# Reading a nanobody interface with a YlxR domain-containing protein

Target, a YlxR domain-containing protein from Bacillota: MKKTRKIPQRKCVGCGEQKSKFDLIRVVKTKENQIFIDRTGKLNGRGAYLCDDLNCLEKAIKTKALNRSFEMEIDEKTYENLREEIHK

Starting nanobody (VHH): QLQLVESGGGLVQPGGSLRLSCEASGFAVSDYTMYWYRQAPGKQRELVAFITISGKAKYADSVKGRFTISRDNAKNTVYLQMNSLRPEDTAIYYCVTKRISGGTFTEYWGKGTPVTVSS

Folding the sequences together gives this model.
Amino acid sequence: MKKTRKIPQRKCVGCGEQKSKFDLIRVVKTKENQIFIDRTGKLNGRGAYLCDDLNCLEKAIKTKALNRSFEMEIDEKTYENLREEIHK
Amino acid sequence: QLQLVESGGGLVQPGGSLRLSCEASGFAVSDYTMYWYRQAPGKQRELVAFITISGKAKYADSVKGRFTISRDNAKNTVYLQMNSLRPEDTAIYYCVTKRISGGTFTEYWGKGTPVTVSS
């Protein structure tokens, strides 16, 4: 029996390219309106995907892609936390 | 008024070094992420490096190991030390900061300092 699985594709909200979700980082908004990089896959909430790339994060910030995905205004502190976390 | 003034650009041979400076006024460089961007003729602007509020440095892959971003809070200045320069590093280099206030995103750009790497 073959054990072939098709890996779901997601679009990077920064550059717009579709990639395997395992090639992207997930940013999640929790029910408490907190925004984190979800490294575990366990966080419940609305997710957005980014390349693990400084340019993709900065483009998503500039275009307000995360604000649209999360339906909220995202403050400077939250963006600074994301900047600290990218490329970890 | 918020201002960013770059300096230190010039003509240099491949393999050479330059240190760019960005002097800020109207805000403290320690209060915001500070960026270096560059734009080569006929190309789009690209992110080179940034230094976060906590002082963590991040680099584009094309410059890792050759460029170092740093800041001097007492002089309110950000630096880009560029070593092992290559012709493809030829560009106008811009100091940038970004602010989000009340949901409004604003970018502040310096005038730029040109760097030419040529034999």

The site is a mostly helical surface where the target's hydrophobic Leu54, Ile61 and Tyr79 lie among its charged Glu58, Lys62, Glu76, Glu80, Arg83 and Glu84. The nanobody meets it with all three binding loops, CDR1, CDR2 and CDR3, and with framework residue Leu47. Numbering runs sequentially along each chain and follows no antibody scheme.

All structures and binding effects here are computed predictions, and none is an experimental measurement. Each variant changes the nanobody and is compared with the running best, initially the starting design.

## The lysines of CDR2

Lys58 rests against the target's Leu54 and hydrogen-bonds to the backbone of its Ile86. What happens if we change Lys58 to Gln?

Prediction: The variant scores far below the running best, and no reliable binding pose emerges. Gln can still donate a hydrogen bond, but it may lack the reach and the hydrocarbon stretch that suit this spot.

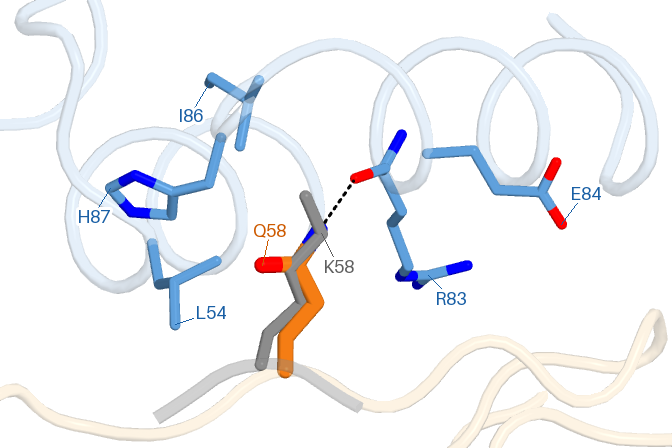
Lys58 to Gln, with the old side chain gray, the new one orange, and target residues including Leu54 and Ile86 blue. Dashes in these pictures mark polar contacts in a single prediction; the text goes by what most predictions agree on, which may be fewer bonds.

Nearby, Lys56 lies against the target's Glu84 and hydrogen-bonds to its backbone. How does Lys56 to Arg fare?

Prediction: Binding is predicted to weaken sharply, and the nanobody cannot be placed with confidence. Since the positive charge remains, the broader, flatter tip of Arg may be the difficulty.

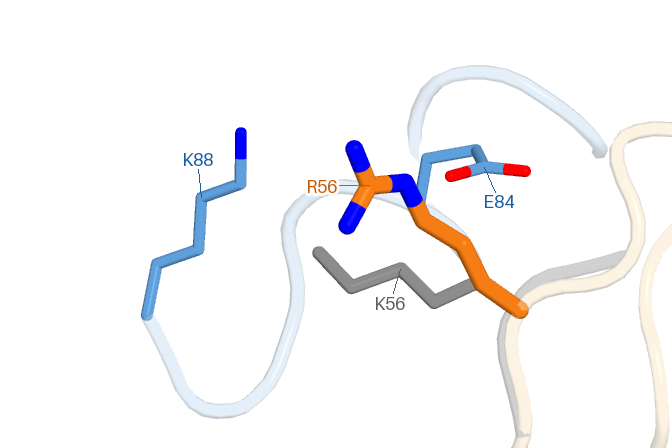
Lys56 to Arg, laid onto the earlier pose beside target Glu84 and Lys88.

## Along CDR3

Ile100 touches the target's Tyr79, while its backbone hydrogen-bonds to target Glu76. What do you expect from Ile100 to Val?

Prediction: It scores far below the running best, with an uncertain pose. Val is one carbon smaller and perhaps reaches Tyr79 less well.

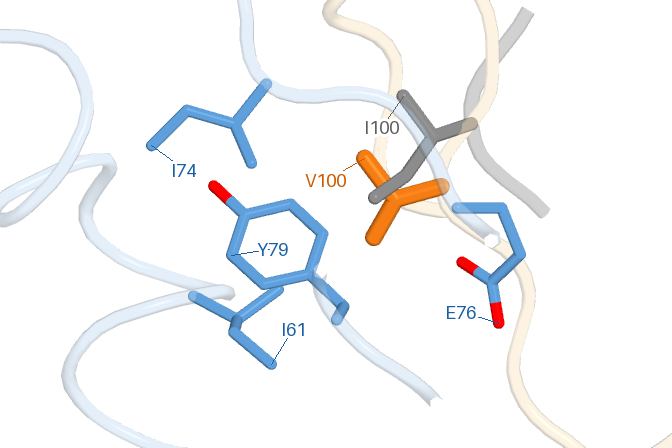
Ile100 to Val near target Ile61, Ile74, Glu76 and Tyr79.

Phe105 sits against the target's Ile61 and Lys62. What does Phe105 to Leu do?

Prediction: The change is predicted to weaken binding greatly, leaving no dependable pose. Leu is still hydrophobic, so the broad face of a ring may be what suits Ile61 and the hydrocarbon stem of Lys62.

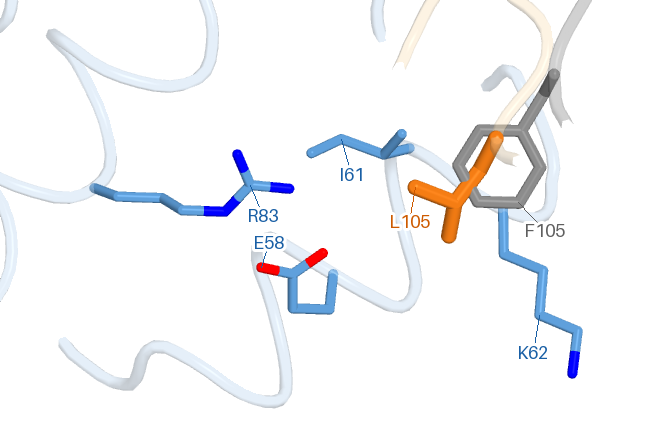
Phe105 to Leu among target Glu58, Ile61, Lys62 and Arg83.

Glu107 leans on that same target Lys62 and forms a salt bridge with it. What follows from Glu107 to Tyr?

Prediction: This variant falls far below the running best, and its contacts cannot be trusted. A ring could in principle lie along a lysine, but it may be a poor trade for a negative charge.

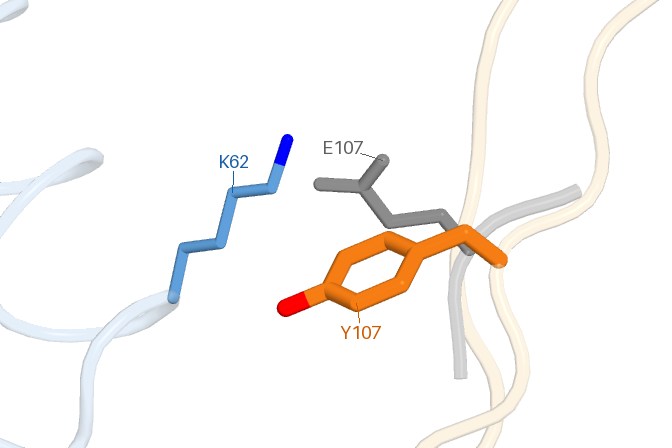
Glu107 to Tyr, overlaid on the earlier pose with target Lys62.

Lys98 makes a salt bridge of the opposite polarity, to the target's Glu58. What about Lys98 to Tyr?

Prediction: A large loss of binding is predicted, with no clear pose. The change removes charge and replaces a flexible chain with a rigid ring, and either could contribute.

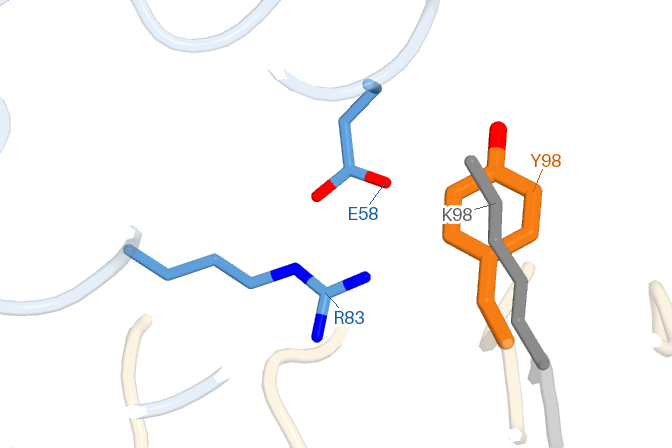
Lys98 to Tyr near target Glu58 and Arg83.

## Across CDR2 and CDR3

Recall that Lys58 meets the target's Leu54 and Ile86, while Ile100 meets its Tyr79 and Glu76. What if we combine Lys58 to Trp with Ile100 to Tyr?

Prediction: The pair scores far below the running best and yields no convincing complex. Both changes add bulk, but this variant alone cannot tell us whether one or both are responsible.

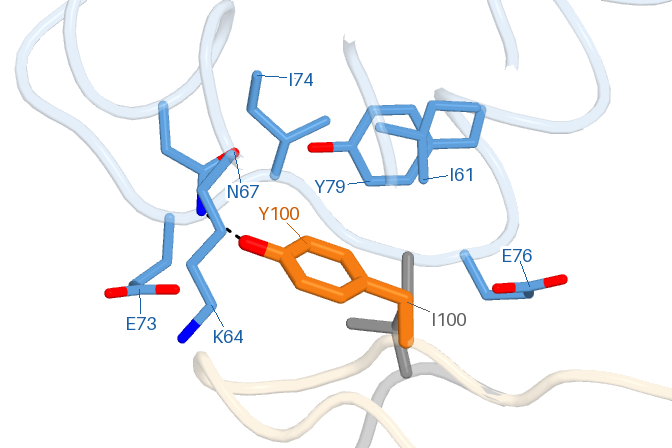
Ile100 to Tyr with target residues including Asn67, Glu73, Glu76 and Tyr79.

Return to Glu107 in CDR3, the salt-bridge partner of target Lys62. Where does Glu107 to Ala land?

Prediction: It lands far below the running best, again without a trustworthy pose. A small neutral residue fares poorly, as the large one does, which suggests that charge matters more than size here.

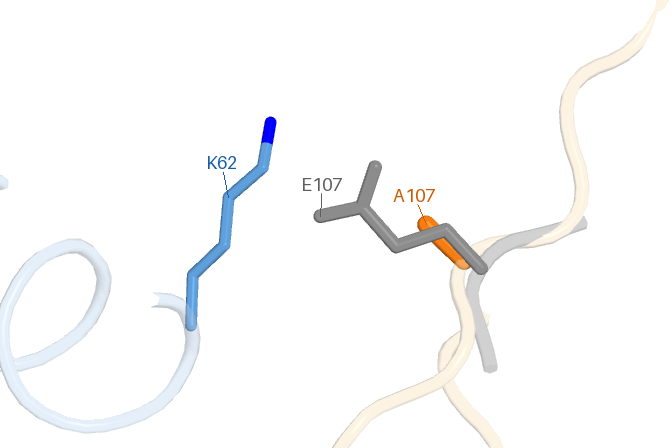
Glu107 to Ala, placed on the earlier pose next to target Lys62.

Lys98, also in CDR3, pairs with the target's Glu58. How would you judge Lys98 to Trp?

Prediction: Trp scores below the running best, though the drop is less severe than with Tyr. The pose is uncertain, so contacts cannot explain that difference. Both results suggest that a slender, positive side chain suits the position better than a ring.

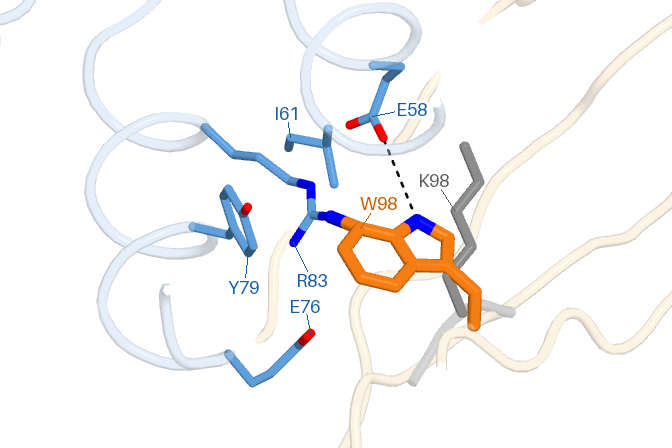
Lys98 to Trp with target residues including Glu58, Tyr79 and Arg83.

In CDR2, Lys58 offers both packing against target Leu54 and a hydrogen bond to the target backbone at Ile86. What comes of Lys58 to Met?

Prediction: The variant scores about level with the running best, which keeps its Lys. Met touches the target's Leu54 and His87 and makes no hydrogen bond. Taken with Gln and the Trp-containing pair, this suggests that a long, unbranched, largely nonpolar chain matters more than a charged tip.

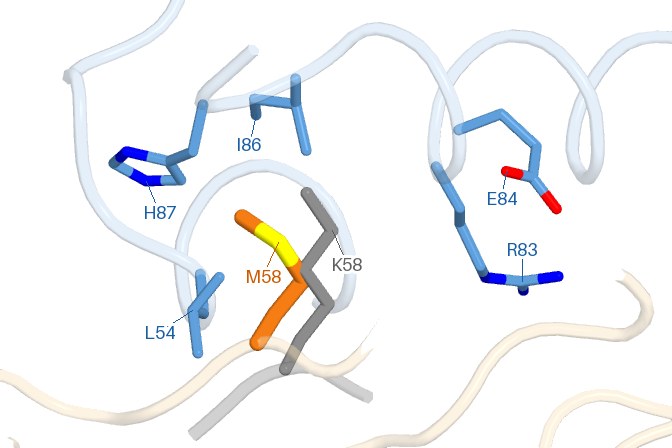
Lys58 to Met near target Leu54, Ile86 and His87.

## Around the tyrosines of CDR1 and CDR2

Tyr35 in CDR1 lies against the target's Glu58 and hydrogen-bonds to it and to target Arg83. Arg99 in CDR3 only grazes target Glu76. What happens with Tyr35 to Trp plus Arg99 to Asn?

Prediction: Together they are predicted to weaken binding greatly, and the pose is unresolved. Losing the Tyr hydroxyl is a plausible cause, but so is losing a positive charge near Glu76.

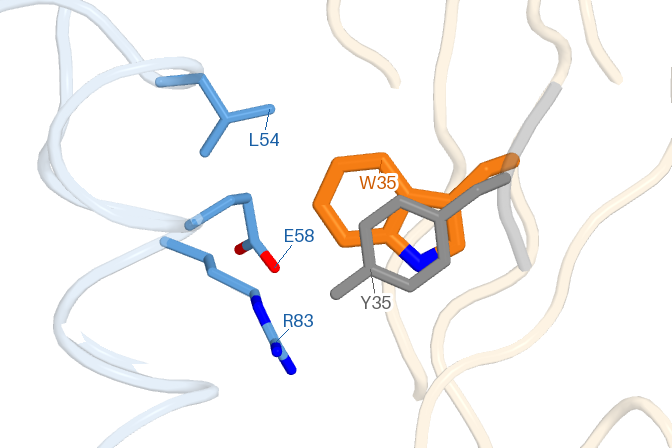
Tyr35 to Trp beside target Leu54, Glu58 and Arg83.

Given that Tyr35 bonds to both the acidic Glu58 and the basic Arg83 of the target, what should Tyr35 to Lys do on its own?

Prediction: It scores far below the running best, with no reliable placement. Lys might attract Glu58 but repel Arg83, whereas a hydroxyl can donate a hydrogen bond to one and accept from the other.

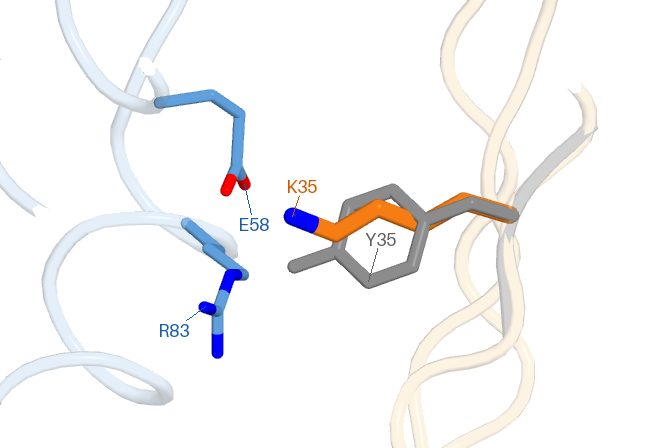
Tyr35 to Lys, superimposed on the earlier pose with target Glu58 and Arg83.

Tyr59 in CDR2 makes only glancing contact with the target's Leu54. What is the effect of Tyr59 to Arg?

Prediction: Modelled binding weakens steeply, and no firm pose remains. So slight a contact does not explain the result. The ring may help support the nanobody's own structure.

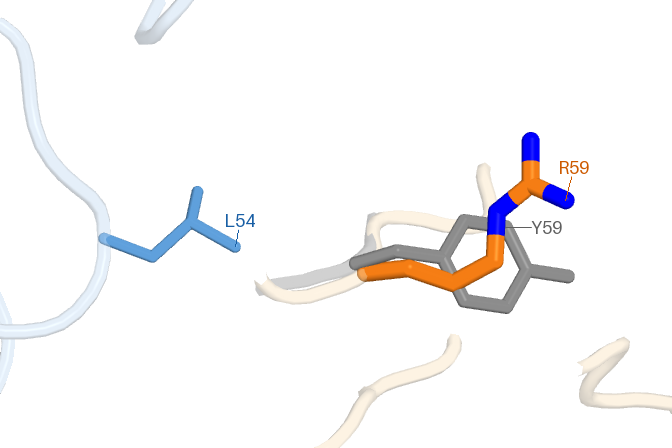
Tyr59 to Arg, laid onto the earlier pose near target Leu54.

## CDR3 facing the target's Tyr79 and Lys62

Ile100 contacts the target's Tyr79 and Glu76, and Phe105 covers its Ile61 and Lys62. How do Ile100 to Tyr and Phe105 to Tyr fare together?

Prediction: The pair scores above the running best, and both changes are carried forward. Tyr100 keeps the old contacts, adds packing against target Lys64 and Ile74, and hydrogen-bonds to target Asn67 and Glu73. Tyr105 packs as Phe did.

Elsewhere, the nanobody's Thr33 gains a backbone hydrogen bond to target Glu80, and the backbone bond of Ile53 moves from target Glu80 to Glu84. Lys56 loses its bond to the target backbone, and Lys58 leaves target Leu54.

A larger side chain with a polar tip seems to suit position 100, although neither change is tested alone. Since Tyr100 can be accommodated here, Trp58 becomes the likelier culprit in the earlier pair.

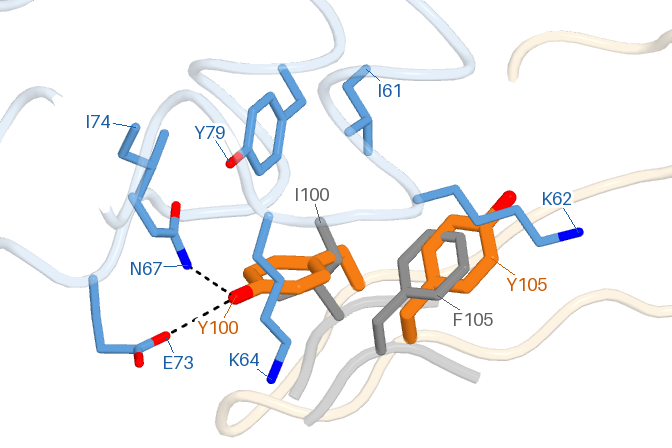
Ile100 to Tyr and Phe105 to Tyr with target residues including Ile61, Lys62, Asn67, Glu73 and Tyr79.

In this running best, Glu107 still forms its salt bridge with target Lys62. What do you expect of Glu107 to Asp?

Prediction: The change is predicted to strengthen binding and is kept. Asp107 has no persistent contact with the target. Meanwhile Tyr105 gains a hydrogen bond to target Glu58, and Lys98 loses its salt bridge to that residue.

Direct contacts at position 107 do not explain the gain. Asp may let the loop settle differently while retaining the negative charge that Tyr and Ala lack, though those are tested in the starting design.

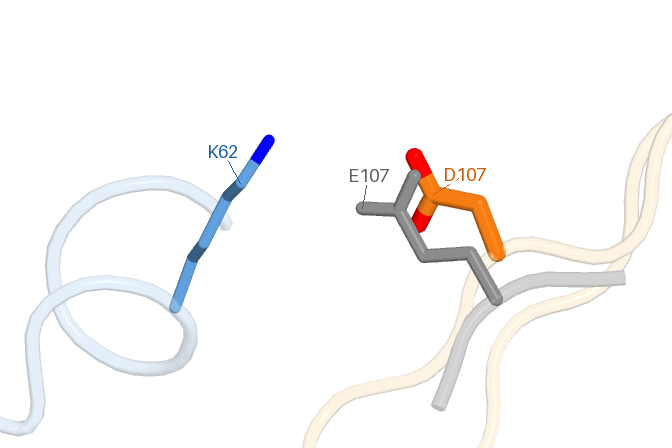
Glu107 to Asp with target Lys62.

## Packing along the target's helices

Ile53 in CDR2 rests on the target's Glu80, and its backbone hydrogen-bonds to target Glu84. What does Ile53 to Tyr bring?

Prediction: This variant scores above the running best and replaces it. Tyr53 lies against both glutamates and hydrogen-bonds to target Asn81, while Tyr32 in CDR1 comes into contact with target Glu76. A ring with a hydroxyl probably matches this polar stretch of helix better than a purely hydrocarbon side chain.

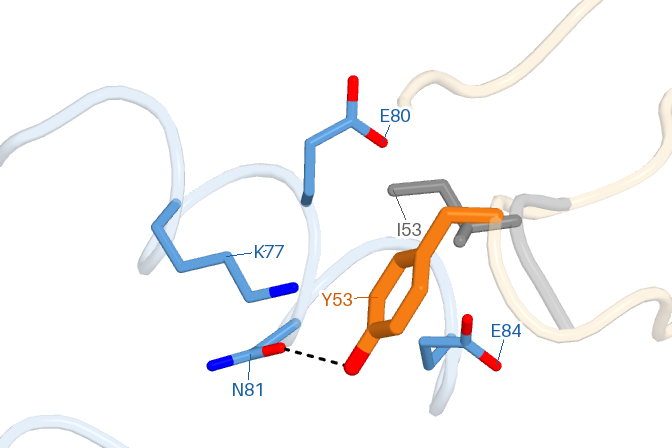
Ile53 to Tyr beside target Lys77, Glu80, Asn81 and Glu84.

Phe50 in CDR2 now touches the target's Leu54 and Lys88. Tyr105 in CDR3 covers target Ile61 and Lys62 and hydrogen-bonds to target Glu58. What happens with Phe50 to Val and Tyr105 to Glu?

Prediction: The combination scores far below the running best and is not kept. Val50 reaches only Leu54. Glu105 gains a salt bridge to target Arg83, but gives up the ring's packing and puts a negative charge close to Glu58.

The nanobody's Tyr32, Lys56 and Lys58 gain hydrogen bonds, while its Tyr35 and Leu47 lose touch with target Leu54 and its Tyr100 loses the bond to target Glu73. Lost packing and charge repulsion probably outweigh the new polar contacts, though the two changes cannot be judged separately.

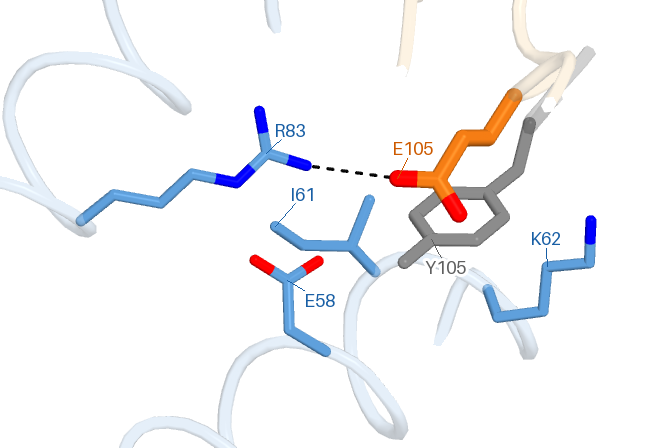
Tyr105 to Glu among target Glu58, Ile61, Lys62 and Arg83.

## The whole interface

The overall best design carries Ile53 to Tyr, Ile100 to Tyr, Phe105 to Tyr and Glu107 to Asp. It scores far above the start, and its interface is predicted with confidence.

Its sequence: QLQLVESGGGLVQPGGSLRLSCEASGFAVSDYTMYWYRQAPGKQRELVAFITYSGKAKYADSVKGRFTISRDNAKNTVYLQMNSLRPEDTAIYYCVTKRYSGGTYTDYWGKGTPVTVSS

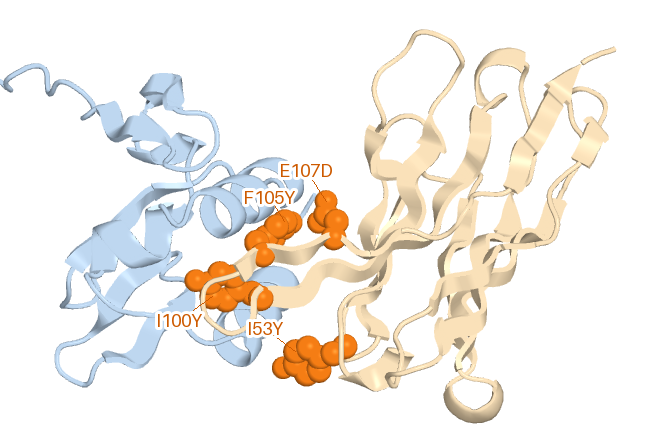
The final complex, with the target pale blue, the nanobody pale orange, and side chains that differ from the start as orange spheres.

What does this target want from a binder? The predictions favor aromatic side chains that both pack and hydrogen-bond. Tyr35 serves the target's Glu58 and Arg83, and Tyr53 its Glu80, Asn81 and Glu84. Tyr100 reaches from target Ile61 and Tyr79 to Asn67 and Glu73, while Tyr105 spans target Glu58, Ile61 and Lys62.

Around these rings, the favored design keeps Leu47 and Phe50 on target Leu54, the small polar Thr33, Thr52 and Ser54 at target Glu80 and Glu84, and Arg99 paired with target Glu76. The predictions also favor Lys at 56 and 98, Lys or Met at 58, Tyr at 59, and an acid at 107, preferably Asp.

They argue against smaller side chains at 100 and 105, rings at 98, a positive charge at 35 and neutral residues at 107. More tentatively, they disfavor shrinking Phe50 or placing an acid beside the target's Glu58.